# Tuning a nanobody against a RidA family protein

The target was a RidA family protein from Pseudomonadota.

Target sequence: MIIRTNPDVGYLGADIFDAFAFRQSVKAGDTYYYAGVAPLKGTLDSLELVGKDDMTAQFNYILDVIDACLKADGLDRSKLATWTFYTTDIKAFMEVMPGILGPWVGEHRPSSTTVEVRAFVHPDQLLEITATAVAA

Starting nanobody, numbered sequentially along the chain: EVQLVESGGGLVQAGGSLGLSCSASGLPIRYAAMGWYRQAPGKQREFVARILTKGETTYADTVKGRFTISRDNAKNTVYLQMNSLKPEDTAVYYCSSLFLGFIEYWGQGTLVTVSS

Modelled complex:
């Protein structure tokens, strides 16, 4: 059985999920698939980018949203199995990533992919992270 | 490609009424804030009215109570009903769309002339 939810974590409004036909959290068995988290918040009428020109601010915001989505599903960071980092500036991201990511994950090391991409939906967006968690 | 096409402009006597339409293509307007702006000869473009995705409306003080913005999402069309028109309302009226807060689309405009 597949369960699809949008955890109420102060990220995106319901109208965004409906407009772009997705759900933030999709549970299949013990596996939770999280839609890519962008450094955005709000609704179709109030959408804002968090941390313009600031990779660290965007990264911390995205991590906060992922953490909140995990908690809303009764999980925590230890349940993260894999994640993928997409960035428009790989050098800038790799410079800030170790100092932020290490303390955030602690001993619970997901598998990971990091790649540079041409663009995201928002022109000032520098980073997006997809994540998958396993409850068992 | 997103296009906004205004229609309904023309010549009207002071005190009269005129309805403008804006047909959108390439974007379902139900996902965008829609608006009307106007530019009189020799003047800067000014805000007239806005309608949000949830139907909330805002008007410039100069048109409040006389103009009504509305939307028909099924027809992908936005309207501006203009009543009690004054010569000061003479301008080119532009339809606008604001998608996701940063993606703007504009029409070519339709001329409204209010004679005294």
């Amino acid at each position: 059985m597949i369960i699809r939810t949008n955890p109420d974590v102060g990220y995106l409004g319901a109208d965004i999920f409906d407009a772009f036909a997705f759900r933030q959290s999709v549970k299949a068995g013990d596996t939770y698939y999280y839609a890519g988290v962008a450094p955005l918040k709000g609704t179709l009428d109030s959408l804002e980018l968090v941390g313009k020109d600031d990779m660290t601010a965007q990264f911390n915001y995205i991590l906060d949203v992922i953490d909140a989505c995990l908690k809303a599903d009764g999980l925590d960071r230890s349940k993260l199995a894999t994640w993928t980092f997409y960035t428009t500036d790989i050098k800038a991201f790799m410079e800030v990533m170790p100092g932020i990511l290490g303390p955030w994950v602690g001993e619970h090391r997901p598998s990971s992919t990091t790649v540079e991409v041409r663009a995201f939906v928002h022109p000032d967006q520098l980073l997006e992270i997809t994540a998958t968690a396993v409850a068992a | 490609e997103v296009q906004l096409v205004e229609s309904g402009g023309g010549l009207v006597q002071a005190g009269g009424s005129l309805g403008l339409s804006c047909s959108a293509s390439g974007l379902p307007i139900r996902y965008a804030a829609m608006g009307w702006y106007r530019q009189a000869p020799g003047k800067q473009r000014e805000f007239v009215a806005r309608i949000l995705t949830k139907g909330e409306t805002t008007y410039a003080d100069t048109v409040k109570g006389r103009f009504t913005i509305s939307r028909d999402n099924a027809k992908n069309t936005v309207y501006l009903q203009m009543n009690s028109l004054k010569p000061e309302d003479t301008a080119v009226y532009y339809c606008s769309s604001l998608f996701l807060g940063f993606i703007e689309y504009w029409g070519q405009g339709t001329l409204v002339t209010v004679s005294s």

Every structure here was predicted, and every change in binding was computed from those structures rather than measured.

## CDR1 and CDR2 at the target's Leu44 and Asp45

The first trial made Tyr31Ser and Lys54Thr in the binder, and the modelled interaction got weaker. Tyr31, in CDR1, had rested against the target's Ala19 and Leu44, which serine hardly reached. Position 54, in CDR2, made only glancing contact before and after, so the lost nonpolar packing at 31 seemed the likelier cause.

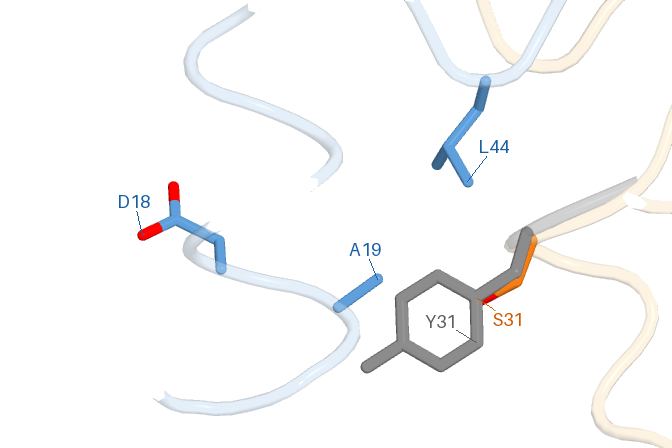
Tyr31Ser, with the old side chain in gray, the new one in orange and the target's Asp18, Ala19 and Leu44 in blue. In every panel, a dashed line is a polar contact in that particular model; the text goes by what most predictions agree on, which may be fewer bonds.

Thr53Pro with Phe99Ile made the predicted interaction much weaker and left no reliable bound arrangement. The binder's Thr53 had hydrogen-bonded to the target's Asp45 through both backbone and side chain, while Phe99 in CDR3 lay against the target's Phe20. Proline has neither a backbone NH nor a hydroxyl, and isoleucine has no aromatic ring, so either mutation could have done the damage.

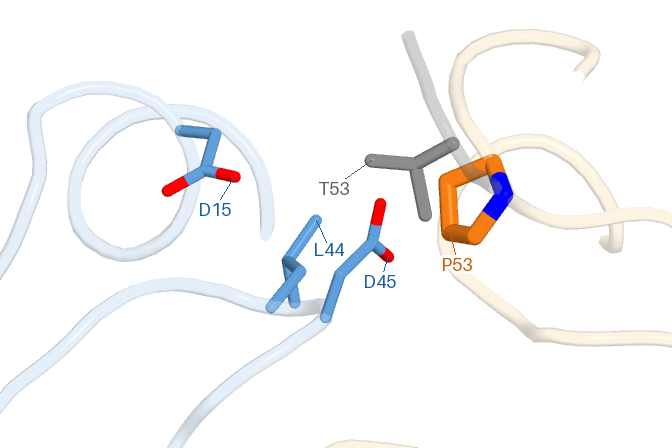
Thr53Pro beside the target's Asp15, Leu44 and Asp45.

## CDR3 and its neighbouring loops

Phe102Trp and Glu104Arg, both in CDR3, strengthened the modelled interaction and became the baseline, the design on which further mutations were made. Tryptophan kept phenylalanine's contacts with the target's Val121, His122 and Pro123 and also reached its Leu47. It added a hydrogen bond to the Val121 backbone, which a phenyl ring, lacking the indole NH, cannot supply. Position 104 had no lasting target contact in either form, making Trp102 the more plausible source of the gain.

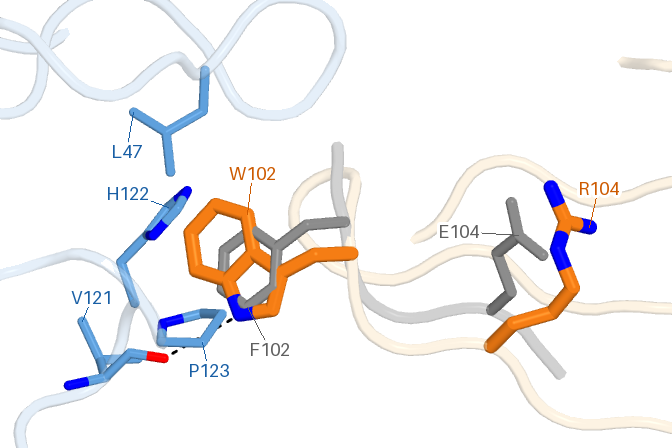
Phe102Trp and Glu104Arg with the target's Leu47, Val121, His122 and Pro123.

When Tyr31Arg was paired with Trp102His, predicted binding fell far below the baseline. The binder could no longer be placed with confidence. Both mutations put more polar side chains against largely nonpolar patches, which may have loosened two parts of the interface at once.

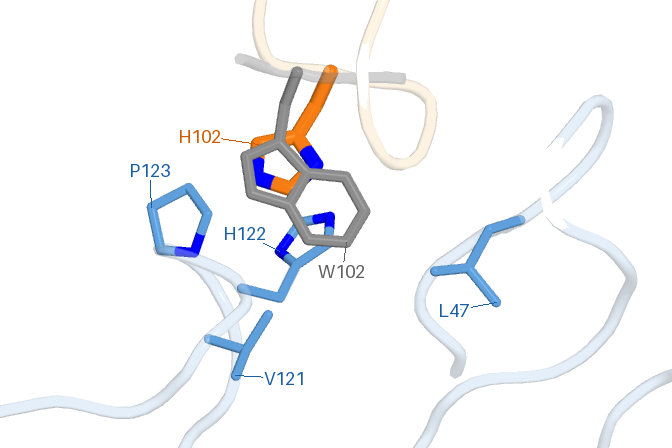
Trp102His among the target's Leu47, Val121, His122 and Pro123.

Tyr31Phe with Thr53Lys also left the computed interaction much weaker, again without a trustworthy structure. Phenylalanine preserves tyrosine's ring, so suspicion fell mainly on position 53. Lysine's positive charge might seem suited to the target's Asp45, but its long, flexible chain probably could not reproduce threonine's close hydrogen bonding.

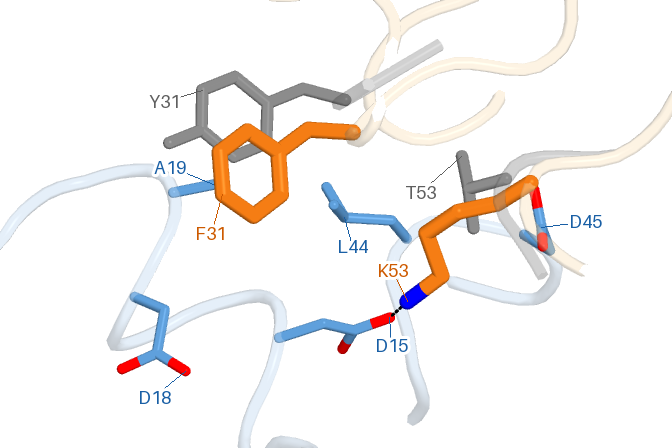
Thr53Lys and Tyr31Phe near the target's Asp15, Asp18, Ala19, Leu44 and Asp45.

With Leu98Lys and Gly101Asn in CDR3, the modelled interaction got stronger, and both joined the baseline. Gly101 had made no consistent contact, whereas asparagine hydrogen-bonded to the backbone of the target's Leu47. Exposed loop backbone is a natural partner for a small amide. That bond was the apparent gain, although an indirect effect of position 98, which held no stable contact before or after, could not be excluded.

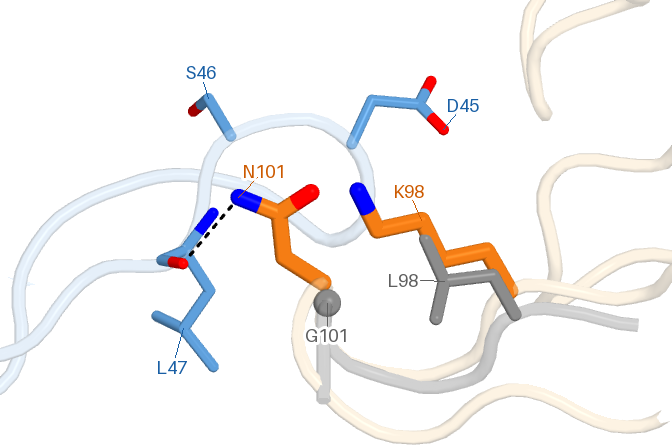
Gly101Asn and Leu98Lys with the target's Asp45, Ser46 and Leu47.

## Around the target's Ala19, Phe20 and Asp45

The next trial brought Tyr31Val and Ala33Pro into CDR1; predicted binding strengthened, and both were carried forward. Valine kept the packing against the target's Ala19 and Leu44, so that contact did not require a ring. Pro33 settled against the target's Asp45, which alanine had only grazed. Proline may also have stiffened the loop, though the two mutations' contributions were not separated.

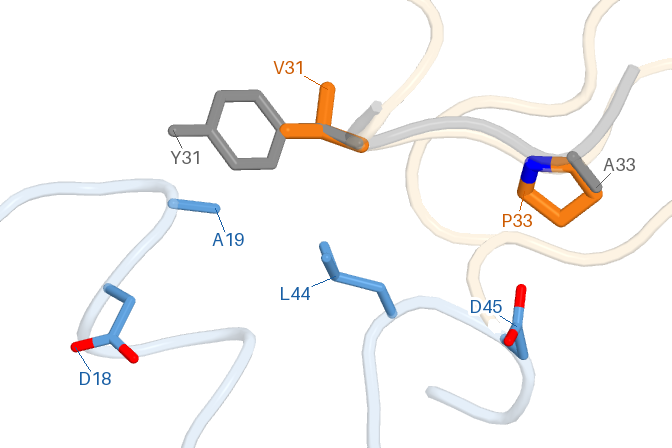
Tyr31Val and Ala33Pro alongside the target's Asp18, Ala19, Leu44 and Asp45.

Leu52Asp and Asn101Tyr weakened the modelled interaction sharply. Position 52 still touched the target's Asp45, but now brought a negative charge close to another. Tyr101 lay against the target's Asp45 and Ser46 and gave up the hydrogen bond to Leu47. The binder's Trp102 also lost a contact with the target's Leu40 that it had acquired in the baseline. Repulsion and lost contacts probably outweighed the new packing.

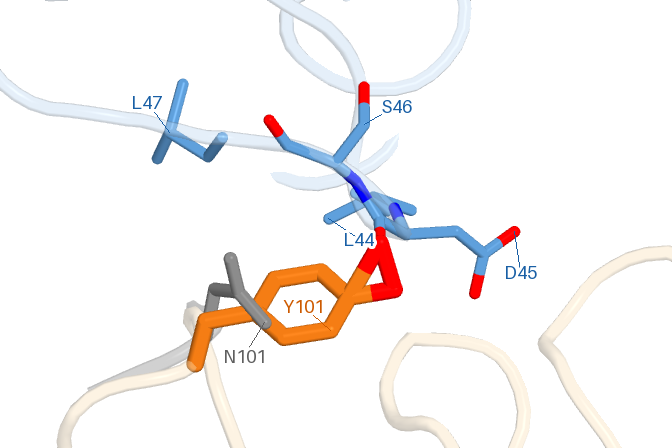
Asn101Tyr next to the target's Leu44, Asp45, Ser46 and Leu47.

After Arg30Leu and Leu100Ala, the computed interaction was far weaker. The binder's Leu100 had bridged the target's Phe20 and Leu47, while alanine merely brushed Leu47. Leu30 gained packing against the target's Ala19, where arginine had only skimmed Leu44, and Leu44 now met the binder's Thr53 instead of Val31. Those new contacts apparently could not replace the hydrophobic bridge.

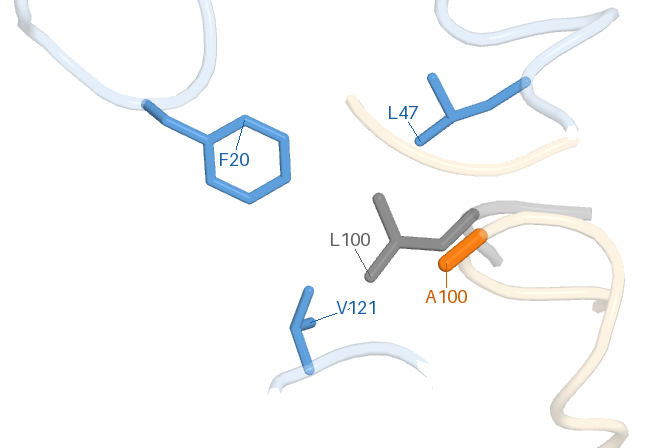
Leu100Ala with the target's Phe20, Leu47 and Val121.

Val31Ala with Leu52Tyr gave a weaker predicted interaction. Like serine earlier, alanine at 31 scarcely reached the target's Ala19 and Leu44, suggesting that this position needed more nonpolar bulk. Tyr52 leaned on the target's Asp45 as leucine had, and the binder's Thr53 picked up a contact with Leu44.

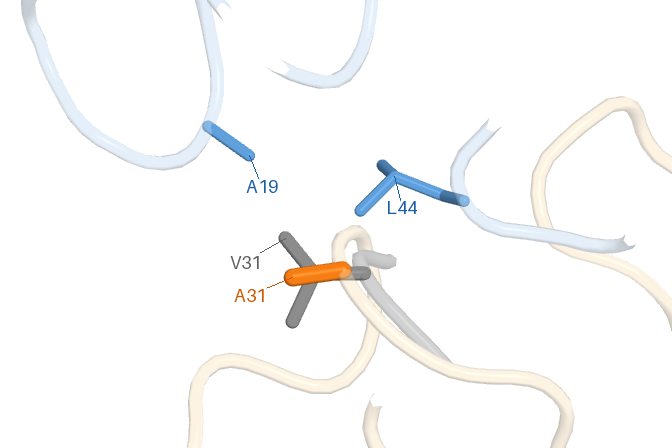
Val31Ala facing the target's Ala19 and Leu44.

## The target's nonpolar patches at Phe20 and Val121

Combining Val31Tyr and Trp102Asn made the modelled interaction much weaker. Tyr31 covered the same target residues as valine. Asn102, however, retained only the target's His122 and Pro123, losing Leu40, Leu47, Val121 and the backbone hydrogen bond. That smaller footprint was the likely problem, even though the binder's Asn101 gained packing against Leu47.

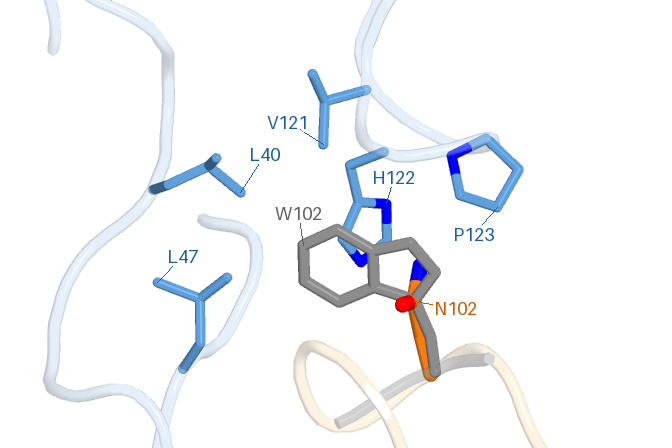
Trp102Asn with the target's Leu40, Leu47, Val121, His122 and Pro123.

Pro33Asn and Phe99Ile produced a large drop in predicted binding. Asn33 made only faint contact with the target's Asp45, Ile99 lost phenylalanine's hold on the target's Phe20, and the binder's Val31 slipped off Leu44. Isoleucine is hydrophobic too, so the Phe20 contact seemed to depend on the reach or flat shape of a ring.

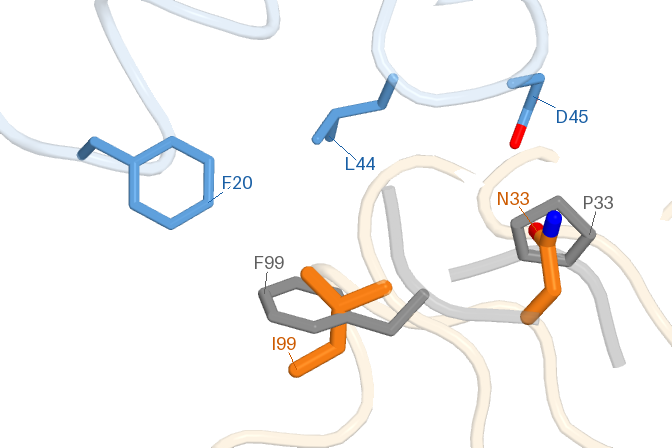
Pro33Asn and Phe99Ile near the target's Phe20, Leu44 and Asp45.

At the same positions, Pro33Gly and Phe99Glu likewise left the modelled interaction far weaker. Glycine hardly met the target's Asp45 and may have made CDR1 floppier. Glutamate only grazed the target's Phe20, whose nonpolar ring offers little to a negative charge.

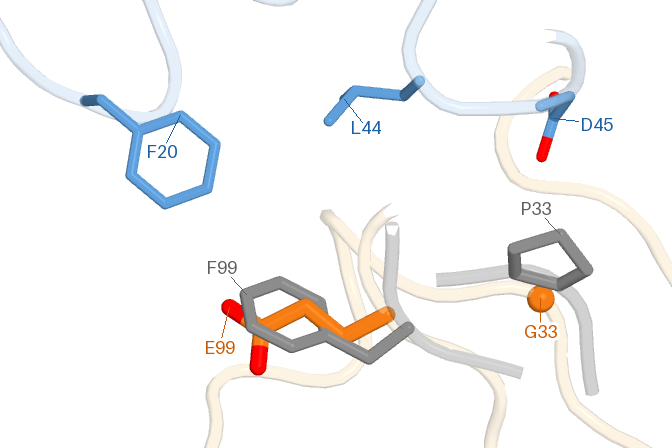
Pro33Gly and Phe99Glu beside the target's Phe20, Leu44 and Asp45.

With Arg30Asp and Leu100Ala, computed binding weakened greatly. Position 30 stayed at the fringe of the target's Leu44, while Ala100 again lost the packing against its Phe20 and Leu47. Similar losses with two very different residues at 30 pointed to Leu100Ala, though both trials also removed Arg30.

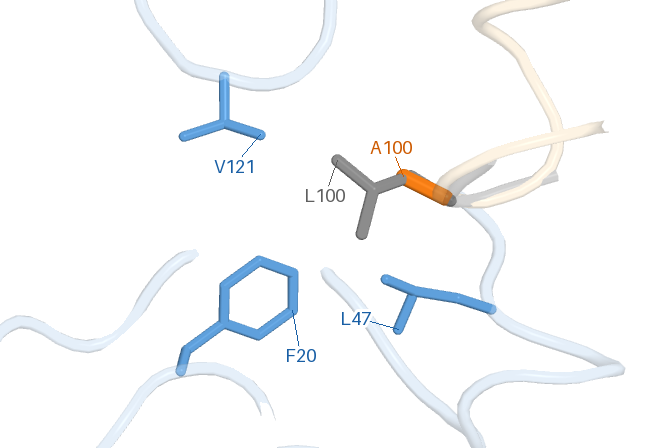
Leu100Ala near the target's Phe20, Leu47 and Val121.

Leu52Phe with Trp102Leu resulted in a much weaker modelled interaction. Phe52 preserved the contact with the target's Asp45, but Leu102, like asparagine before it, held only His122 and Pro123 on the target. Hydrophobicity alone apparently could not replace tryptophan's breadth and hydrogen bond.

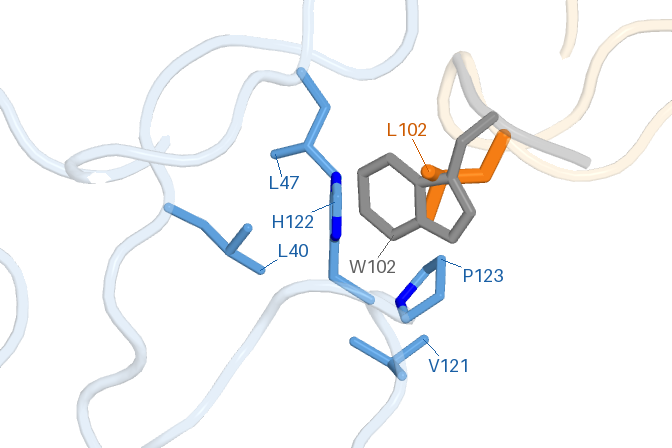
Trp102Leu among the target's Leu40, Leu47, Val121, His122 and Pro123.

## The whole interface

The best design was the baseline reached in the seventh trial, carrying Tyr31Val, Ala33Pro, Leu98Lys, Gly101Asn, Phe102Trp and Glu104Arg. Its modelled interaction was much stronger than the starting nanobody's, and its interface was predicted with confidence.

Final sequence: EVQLVESGGGLVQAGGSLGLSCSASGLPIRVAPMGWYRQAPGKQREFVARILTKGETTYADTVKGRFTISRDNAKNTVYLQMNSLKPEDTAVYYCSSKFLNWIRYWGQGTLVTVSS

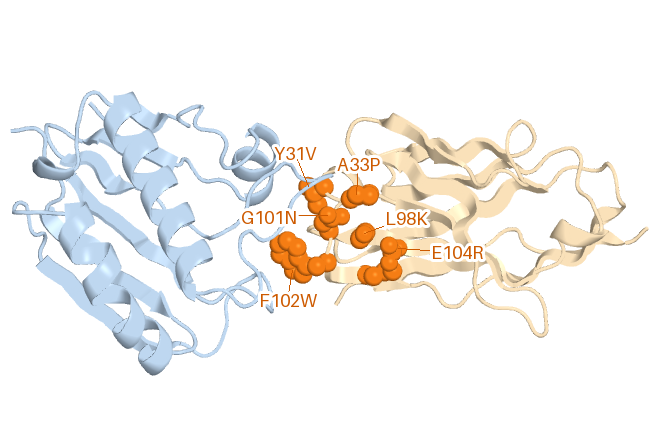
The final complex, with the target in pale blue, the binder in pale orange and the side chains that differ from the start as orange spheres.

In CDR3, the predictions favored large hydrophobic side chains: Phe99 against the target's Phe20, Leu100 between its Phe20 and Leu47, and Trp102 across its Leu40, Leu47 and Val121 through Pro123. They also favored hydrogen bonds to the target's backbone, from Asn101 to Leu47 and from Trp102 to Val121.

Around the target's Asp45, the preferred binder supplied hydrogen bonds from Thr53 and the Lys54 backbone, with packing from Pro33 and Leu52. At position 31, valine was enough to cover the target's Ala19 and Leu44.

Because the mutations came in pairs, these single-position preferences remained inferences. With that caution, the predictions argued against very small side chains at binder positions 31 and 100, a negative charge at 52, replacing Pro33, Thr53 or Asn101, and giving up the aromatic ring at 99 or the tryptophan at 102.